Editing a nanobody against the chemotaxis protein CheW

The surface covered by the starting nanobody was a largely hydrophobic stretch of strands, loops and short helical segments, with charged residues around it. It belonged to the purine-binding chemotaxis protein CheW from Betaproteobacteria. All structures and binding changes described here came from a computational model, and none was measured.

Target sequence: MAEFKPRGLVVWTLGPLRCALRVGVVERVVPAMELTPLPHAPGSVSGIVNVQGRVIAVIDMRARFGLPERDLQLGDQMLLAHTARRWIGFFVDAVQGVVDEPDQAMVPASDIGAPMSSIAGVVKLADGLILIQDLDRLLSGDEELDLDAALAEHES

Starting nanobody: QVQLQESGGGLVQAGGSLRLSCAASGRTSNTFEMAWFRQTPGKEREFVAAIHFIVGLTLYADSVKGRLTISRGNAKNTVSLQMNVLKPDDTAVYYCAALALVLPKFVTYWGQGTQVTVSS

Residues were numbered sequentially along each chain, without an antibody numbering scheme. At the outset, the binder's CDR1 touched target Pro16 through Phe32, and target Gly128 and Leu129 through Glu33. CDR2 covered nonpolar target residues including Leu17, Ile112, Met116 and Leu131, while CDR3 reached target Arg18 and Asp127. Every edit was made in the binder, and each variant was built from and compared with the template, the best design up to that point.

On the matter of p.Leu99Val in CDR3, predicted binding improved. Leucine had rested against target Asp127. Valine kept that contact and added target Gly128, while binder Leu59 gained target Leu129. The shorter side chain may have let this target loop settle closer. The variant became the template.

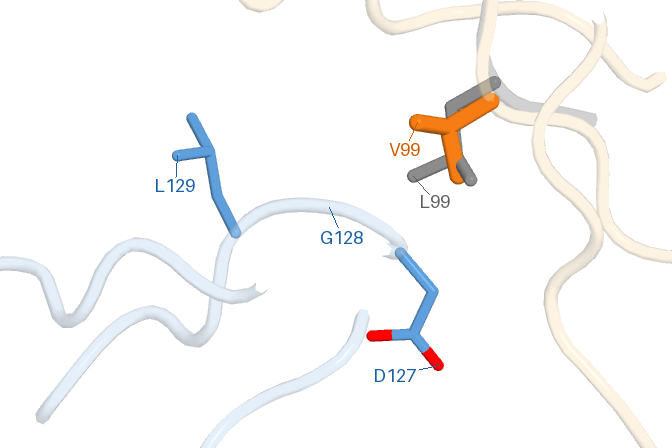
The p.Leu99Val edit beside target Asp127, Gly128 and Leu129, with the old side chain gray, the new one orange and the target's residues blue. Throughout, dashed lines are the polar contacts of just the one model drawn; a bond that most other predictions lack is treated as absent in the text.

Together, p.Ile54Val in CDR2 and p.Val102Ile in CDR3 had essentially no effect on predicted binding. Val54 held target Pro16 and Leu17 but no longer reached Leu67, and position 102 had no steady contact either way. Binder Val55 and Thr58 also lost contacts, while binder Glu33 gained a salt bridge to target Lys124. Gains and losses apparently cancelled, and the template stayed.

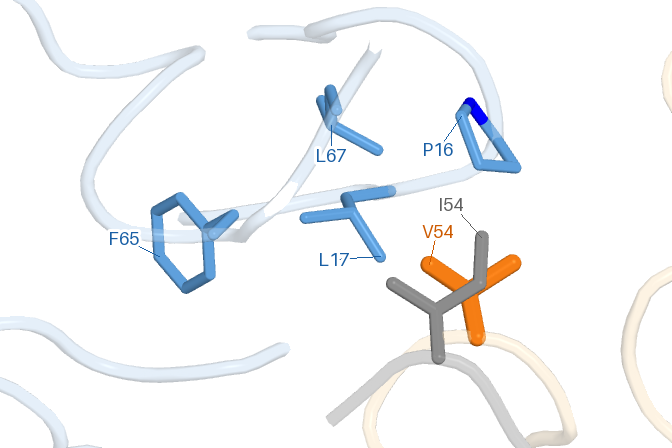
The p.Ile54Val edit with target Pro16, Leu17, Phe65 and Leu67.

In the computational screen, p.Leu57Arg in CDR2 with p.Phe106Leu in CDR3 was predicted to weaken binding greatly. Leu57 had lain against target Ile112, and Phe106 against target Thr13, Pro16 and Arg18. The variant could not be placed reliably and was dropped. A charge in a hydrophobic patch and the loss of a broad ring were both plausible causes.

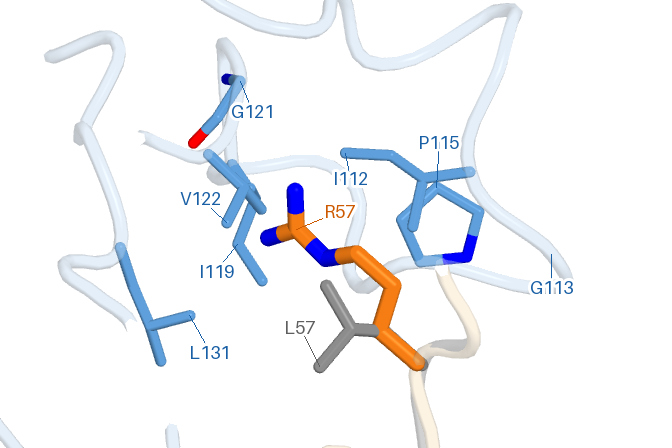
The p.Leu57Arg edit, laid onto the template's pose, among target residues including Ile112, Val122 and Leu131.

The binder with p.Leu101Tyr and p.Phe106Leu, both in CDR3, was a much weaker predicted hit than the template. Leu101 had only grazed target Gly15 and Pro16, whereas Phe106 had fuller contacts. No dependable complex emerged, and the pair was discarded. Leu106 had now appeared in both steep declines, which cast suspicion on it without isolating it.

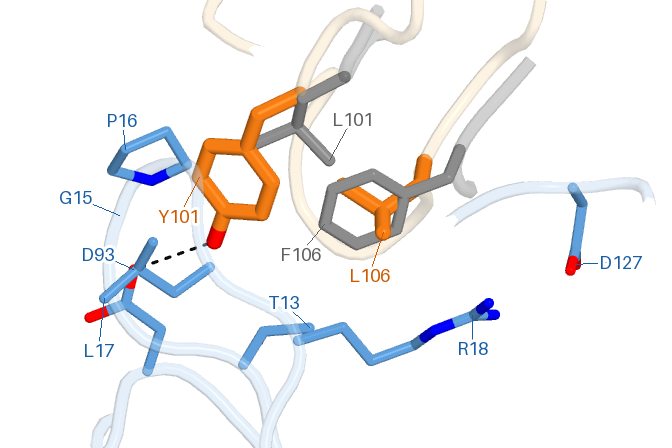
The p.Phe106Leu and p.Leu101Tyr edits near target Thr13, Gly15, Pro16, Arg18 and Asp93.

Introducing p.Phe32Leu in CDR1 and p.His52Asn in CDR2 brought a large decline in predicted binding. Phe32 had sat against target Pro16, and His52 had just brushed target Leu17. Aromatic faces pair well with proline rings, so losing the phenylalanine may have been the greater cost, but the variant's position was too uncertain to tell. Neither edit was kept.

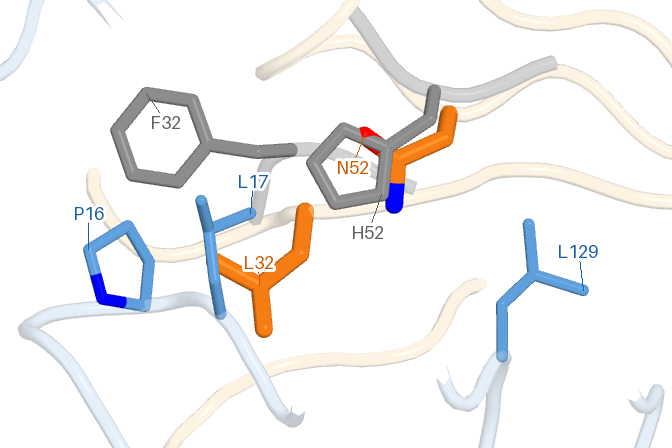
The p.Phe32Leu and p.His52Asn edits with target Pro16, Leu17 and Leu129.

Binding was evaluated for p.Phe32Met with p.Phe106Gly, which hurt it severely in the prediction. Both phenylalanines had touched target Pro16. Methionine offered a flexible chain in place of one ring, and glycine left nothing in place of the other, probably stripping the proline of much of its cover. The model found no convincing arrangement, and the template was retained.

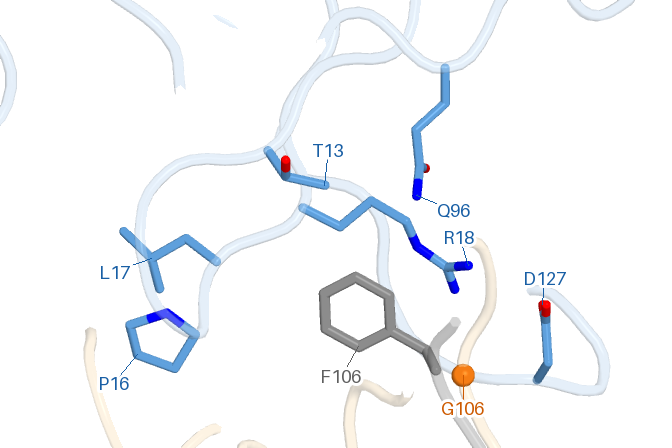
The p.Phe106Gly edit near target Thr13, Pro16, Leu17 and Arg18.

As for p.Glu33Phe in CDR1 with p.Thr58Val in CDR2, predicted binding suffered badly. Glu33 had touched target Gly128 and Leu129 and hydrogen bonded to the Leu129 backbone. Thr58 had made a backbone-to-backbone hydrogen bond with target Gly113, which valine could in principle preserve. That made the bulky, nonpolar Phe33 the likelier cause, though no trustworthy placement was available to confirm it. The variant was set aside.

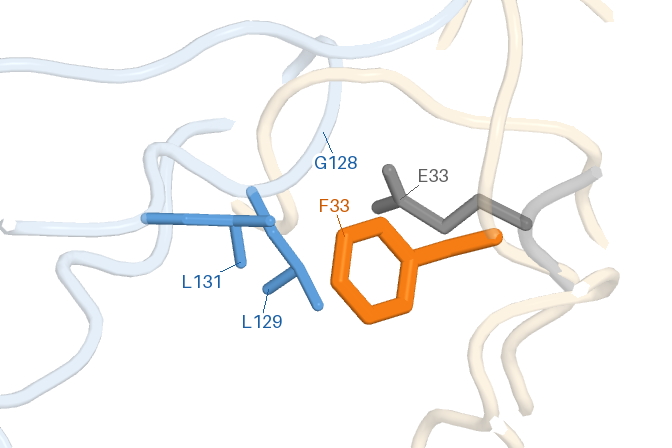
The p.Glu33Phe edit, laid onto the template's pose, with target Gly128, Leu129 and Leu131.

The pair p.Leu57His and p.Phe106Tyr sharply weakened predicted binding, leaving the binder's placement unresolved. Histidine put a polar ring where leucine had met target Ile112. Tyrosine added a hydroxyl to the ring that had met target Thr13, Pro16 and Arg18, and may have lacked room. Either could have been responsible, and neither was carried forward.

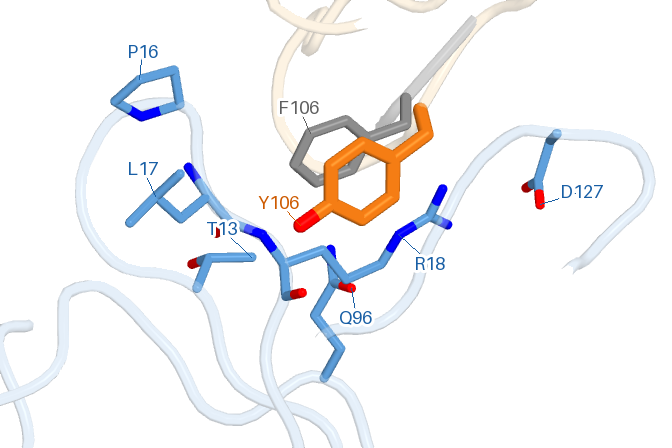
The p.Phe106Tyr edit, laid onto the template's pose, near target Thr13, Pro16 and Arg18.

In the screen, p.Ile54Thr was predicted to leave binding about unchanged. Like valine, threonine kept target Pro16 and Leu17 and gave up Leu67. The same Val55 and Thr58 contacts were lost and the Glu33 salt bridge returned, while binder His52 gained a hydrogen bond to the target Pro16 backbone. The site seemed to tolerate a smaller branched residue, even a polar one, but Ile54 stayed.

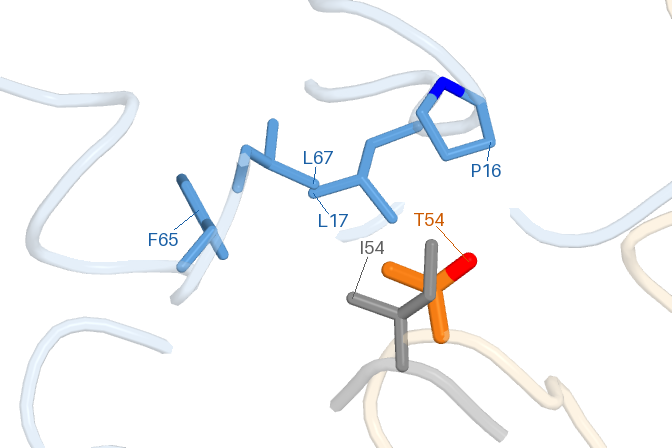
The p.Ile54Thr edit with target Pro16, Leu17, Phe65 and Leu67.

The binder with p.Phe106Trp was a weaker predicted hit than the template. Tryptophan kept target Thr13, Pro16 and Arg18 and added Leu17. Farther away, however, binder Leu59 lost target Leu129, and binder Lys65 lost a salt bridge to target Asp111. The larger ring may have shifted the whole nanobody, gaining locally at a cost elsewhere. It was not kept.

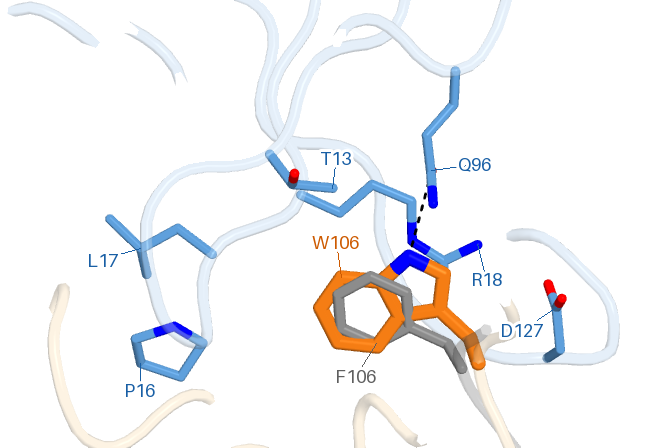
The p.Phe106Trp edit near target Thr13, Pro16, Leu17 and Arg18.

Introducing p.His52Asn with p.Phe106His gave an improvement in predicted binding. Asn52, like histidine, only skimmed target Leu17. His106 stayed against target Arg18 and traded its packing with Thr13 and Pro16 for a hydrogen bond to the Pro16 backbone. Binder Leu101 settled onto target Pro16, although Val55 lost target Ile119. A compact ring able to donate a hydrogen bond plausibly suited this exposed backbone, but the edits were not separated. Both entered the template.

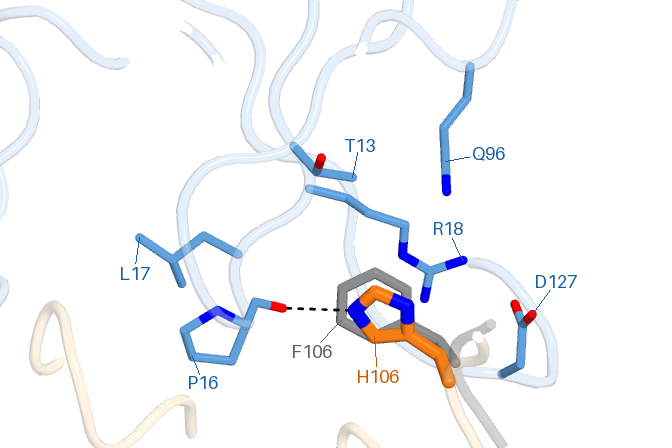
The p.Phe106His edit near target Thr13, Pro16, Leu17 and Arg18.

Binding was next evaluated for p.Val99Gln with p.Pro104Arg in CDR3, which helped in the prediction. Val99 had been touching only target Asp127 in this template, and glutamine reached Gly128 as well. Position 104 had no steady contact before or after. Binder Phe37, Ala50 and Leu59 gained target Ala126, Leu129 and Val122, respectively, while Leu57 lost Val122. A polar amide may have suited the acidic loop, or removing proline may have relaxed CDR3. Both edits were carried forward.

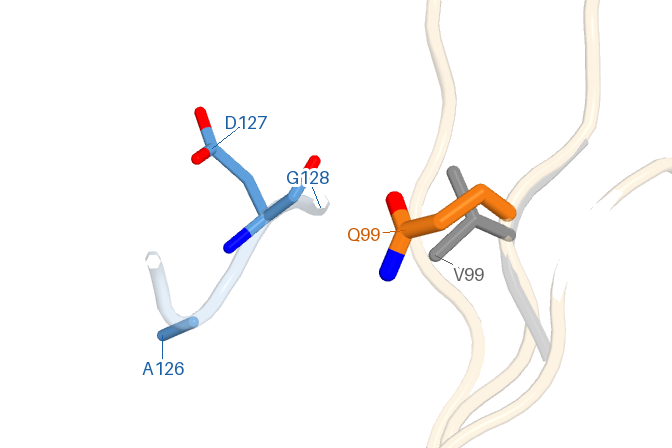
The p.Val99Gln edit beside target Ala126, Asp127 and Gly128.

On the matter of p.Phe32Asn with p.Lys105Arg, predicted binding suffered heavily, and no reliable complex was obtained. Lys105 in CDR3 had no steady target contact, and arginine preserved its charge. The more probable cause was exchanging the ring on target Pro16 for a small polar side chain. The template was unchanged.

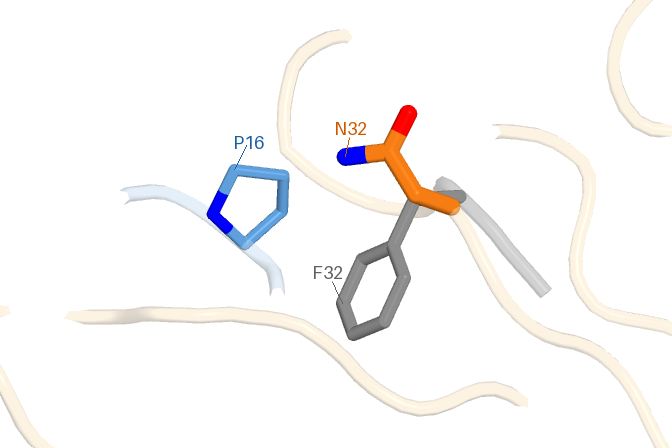
The p.Phe32Asn edit with target Pro16.

Combined, p.Leu101Tyr and p.Val102Ile improved predicted binding. Leucine had touched only target Pro16. Tyrosine lay across Gly15 and Pro16 and hydrogen bonded to both the Gly15 backbone and Asp93, while position 102 still had no steady contact. Binder His106 regained packing with target Pro16, and Arg104 formed a salt bridge with target Asp76, despite approaching the like-charged target Arg70. The contacts pointed to tyrosine, and suggested that its earlier poor showing owed more to the accompanying Leu106. This variant became the template.

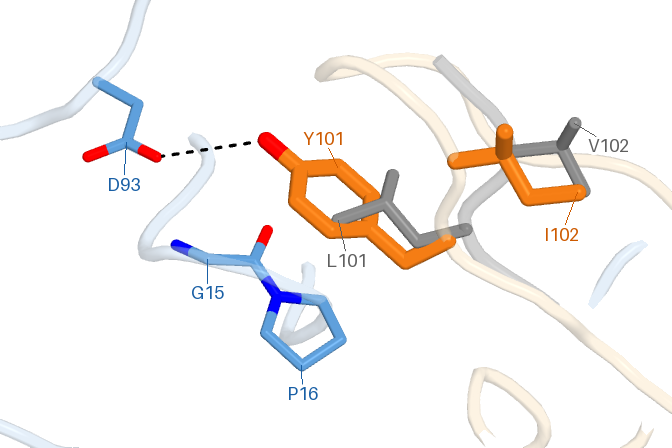
The p.Leu101Tyr and p.Val102Ile edits with target Gly15, Pro16 and Asp93.

In the screen, p.Phe32Met with p.Leu57Tyr was predicted to weaken binding drastically. Phe32 had still rested on target Pro16, and Leu57 had lightly touched target Ile112, Pro115, Val122, Leu129 and Leu131. Tyrosine may have crowded that hydrophobic hollow just as the proline lost its aromatic partner. The model could not settle on a placement, and the variant was dropped.

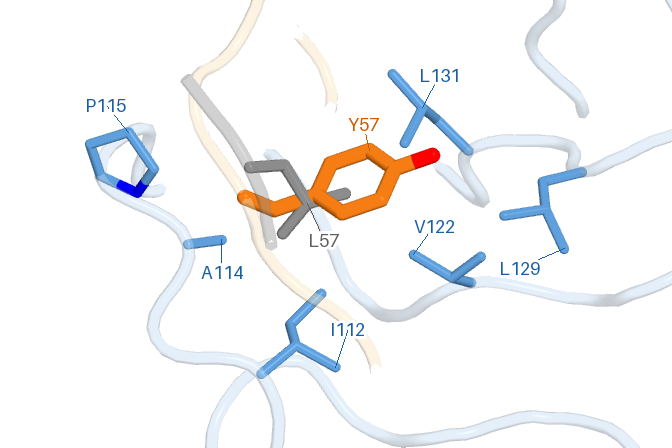
The p.Leu57Tyr edit among target residues including Ile112, Pro115, Val122, Leu129 and Leu131.

The binder with p.Val55Trp and p.Leu57Val in CDR2 was a far weaker predicted hit than the template. Trp55 kept target Leu17, Met116 and Leu131 and added Pro115, while Val57 contacted only target Ile112. Binder Phe37 moved from target Ala126 to Lys124, Ile54 lost target Leu67, and Leu59 lost target Val122. Binder Gln99 gained a hydrogen bond to the target Asp127 backbone. The reshaped loop may have seated less well, though the contacts did not fully explain so large a drop. Neither edit was kept.

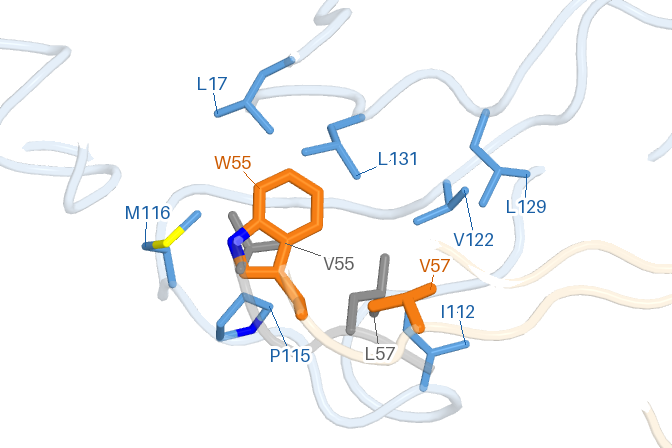
The p.Val55Trp and p.Leu57Val edits near target Leu17, Ile112, Pro115, Met116 and Leu131.

Introducing p.Tyr101Arg and p.Arg104Asn brought a decline in predicted binding. Arg101 kept the hydrogen bond to the target Gly15 backbone and touched Thr13 and Pro16, but lost the bond to Asp93. Arg104 had been hydrogen bonding to target Gln73 and the Asp93 backbone as well as pairing with Asp76, whereas asparagine made no steady contact. Losing this polar network probably outweighed any relief of repulsion from target Arg70. The template stayed.

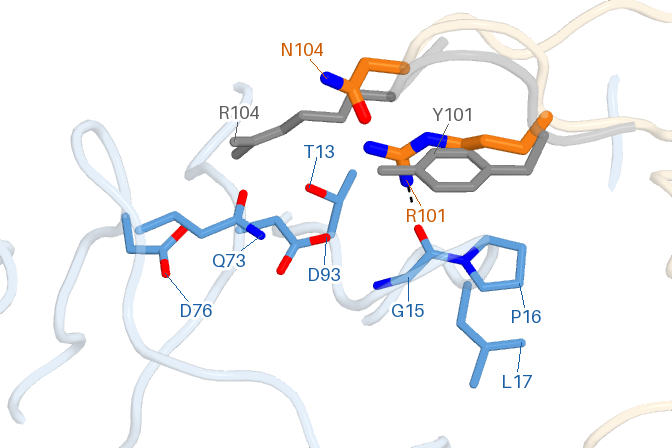
The p.Tyr101Arg and p.Arg104Asn edits near target Gly15, Pro16, Gln73, Asp76 and Asp93.

Binding was evaluated for p.Ala50Ile in CDR2 with p.Tyr101Ile, which hurt it greatly in the prediction. Ile50 touched target Leu129, as alanine had. Ile101 retained only target Pro16 and lost both of tyrosine's hydrogen bonds. Binder Arg104 also lost target Gln73, and Phe37 lost target Ala126, although Gln99 bonded to the Asp127 backbone. The missing polar anchors and added bulk at position 50 could each have contributed. The variant was discarded.

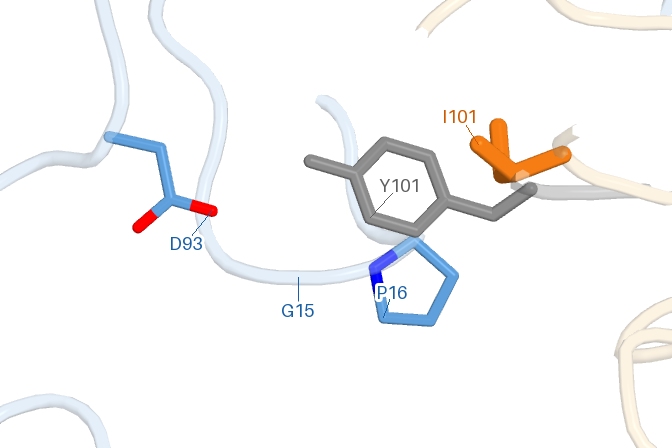
The p.Tyr101Ile edit with target Gly15, Pro16 and Asp93.

The best design overall was therefore the template carrying p.His52Asn, p.Leu99Gln, p.Leu101Tyr, p.Val102Ile, p.Pro104Arg and p.Phe106His. It was predicted to bind far better than the starting nanobody, with a confidently modelled interface.

Final nanobody: QVQLQESGGGLVQAGGSLRLSCAASGRTSNTFEMAWFRQTPGKEREFVAAINFIVGLTLYADSVKGRLTISRGNAKNTVSLQMNVLKPDDTAVYYCAAQAYILRKHVTYWGQGTQVTVSS

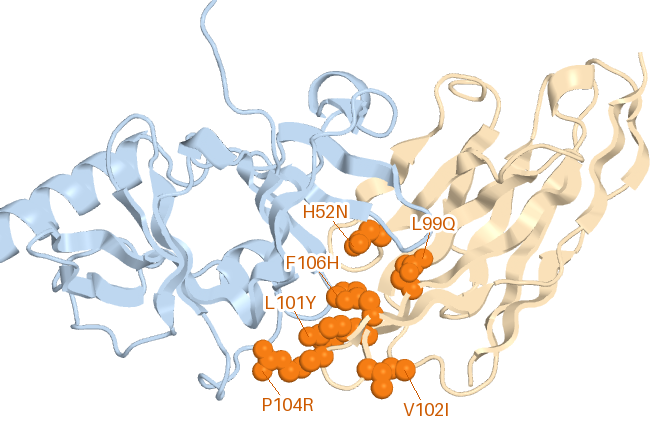
The whole final complex, with the target pale blue, the binder pale orange and side chains that differ from the start as orange spheres.

The predictions favored a binder that surrounded target Pro16 with rings and satisfied the polar groups nearby. That meant Phe32 against the proline, Tyr101 bonding to target Gly15 and Asp93, and a compact His106 bonding to the Pro16 backbone. Arg104 extended this network to target Gln73 and Asp76. On the target loop from Ala126 to Leu129, they favored binder Gln99 and the backbone hydrogen bond from Glu33. Over the hydrophobic patch, they favored a small Ala50 and modest aliphatic side chains at binder positions 55, 57 and 59, with some latitude at 54.

The predictions disfavored tryptophan at 106 directly. Every variant that replaced Phe32, Glu33, Leu57 or Tyr101, enlarged Ala50 or Val55, or put leucine, glycine or tyrosine at 106 also fared poorly, but those edits came in pairs, so they marked changes to avoid without establishing the cost of each.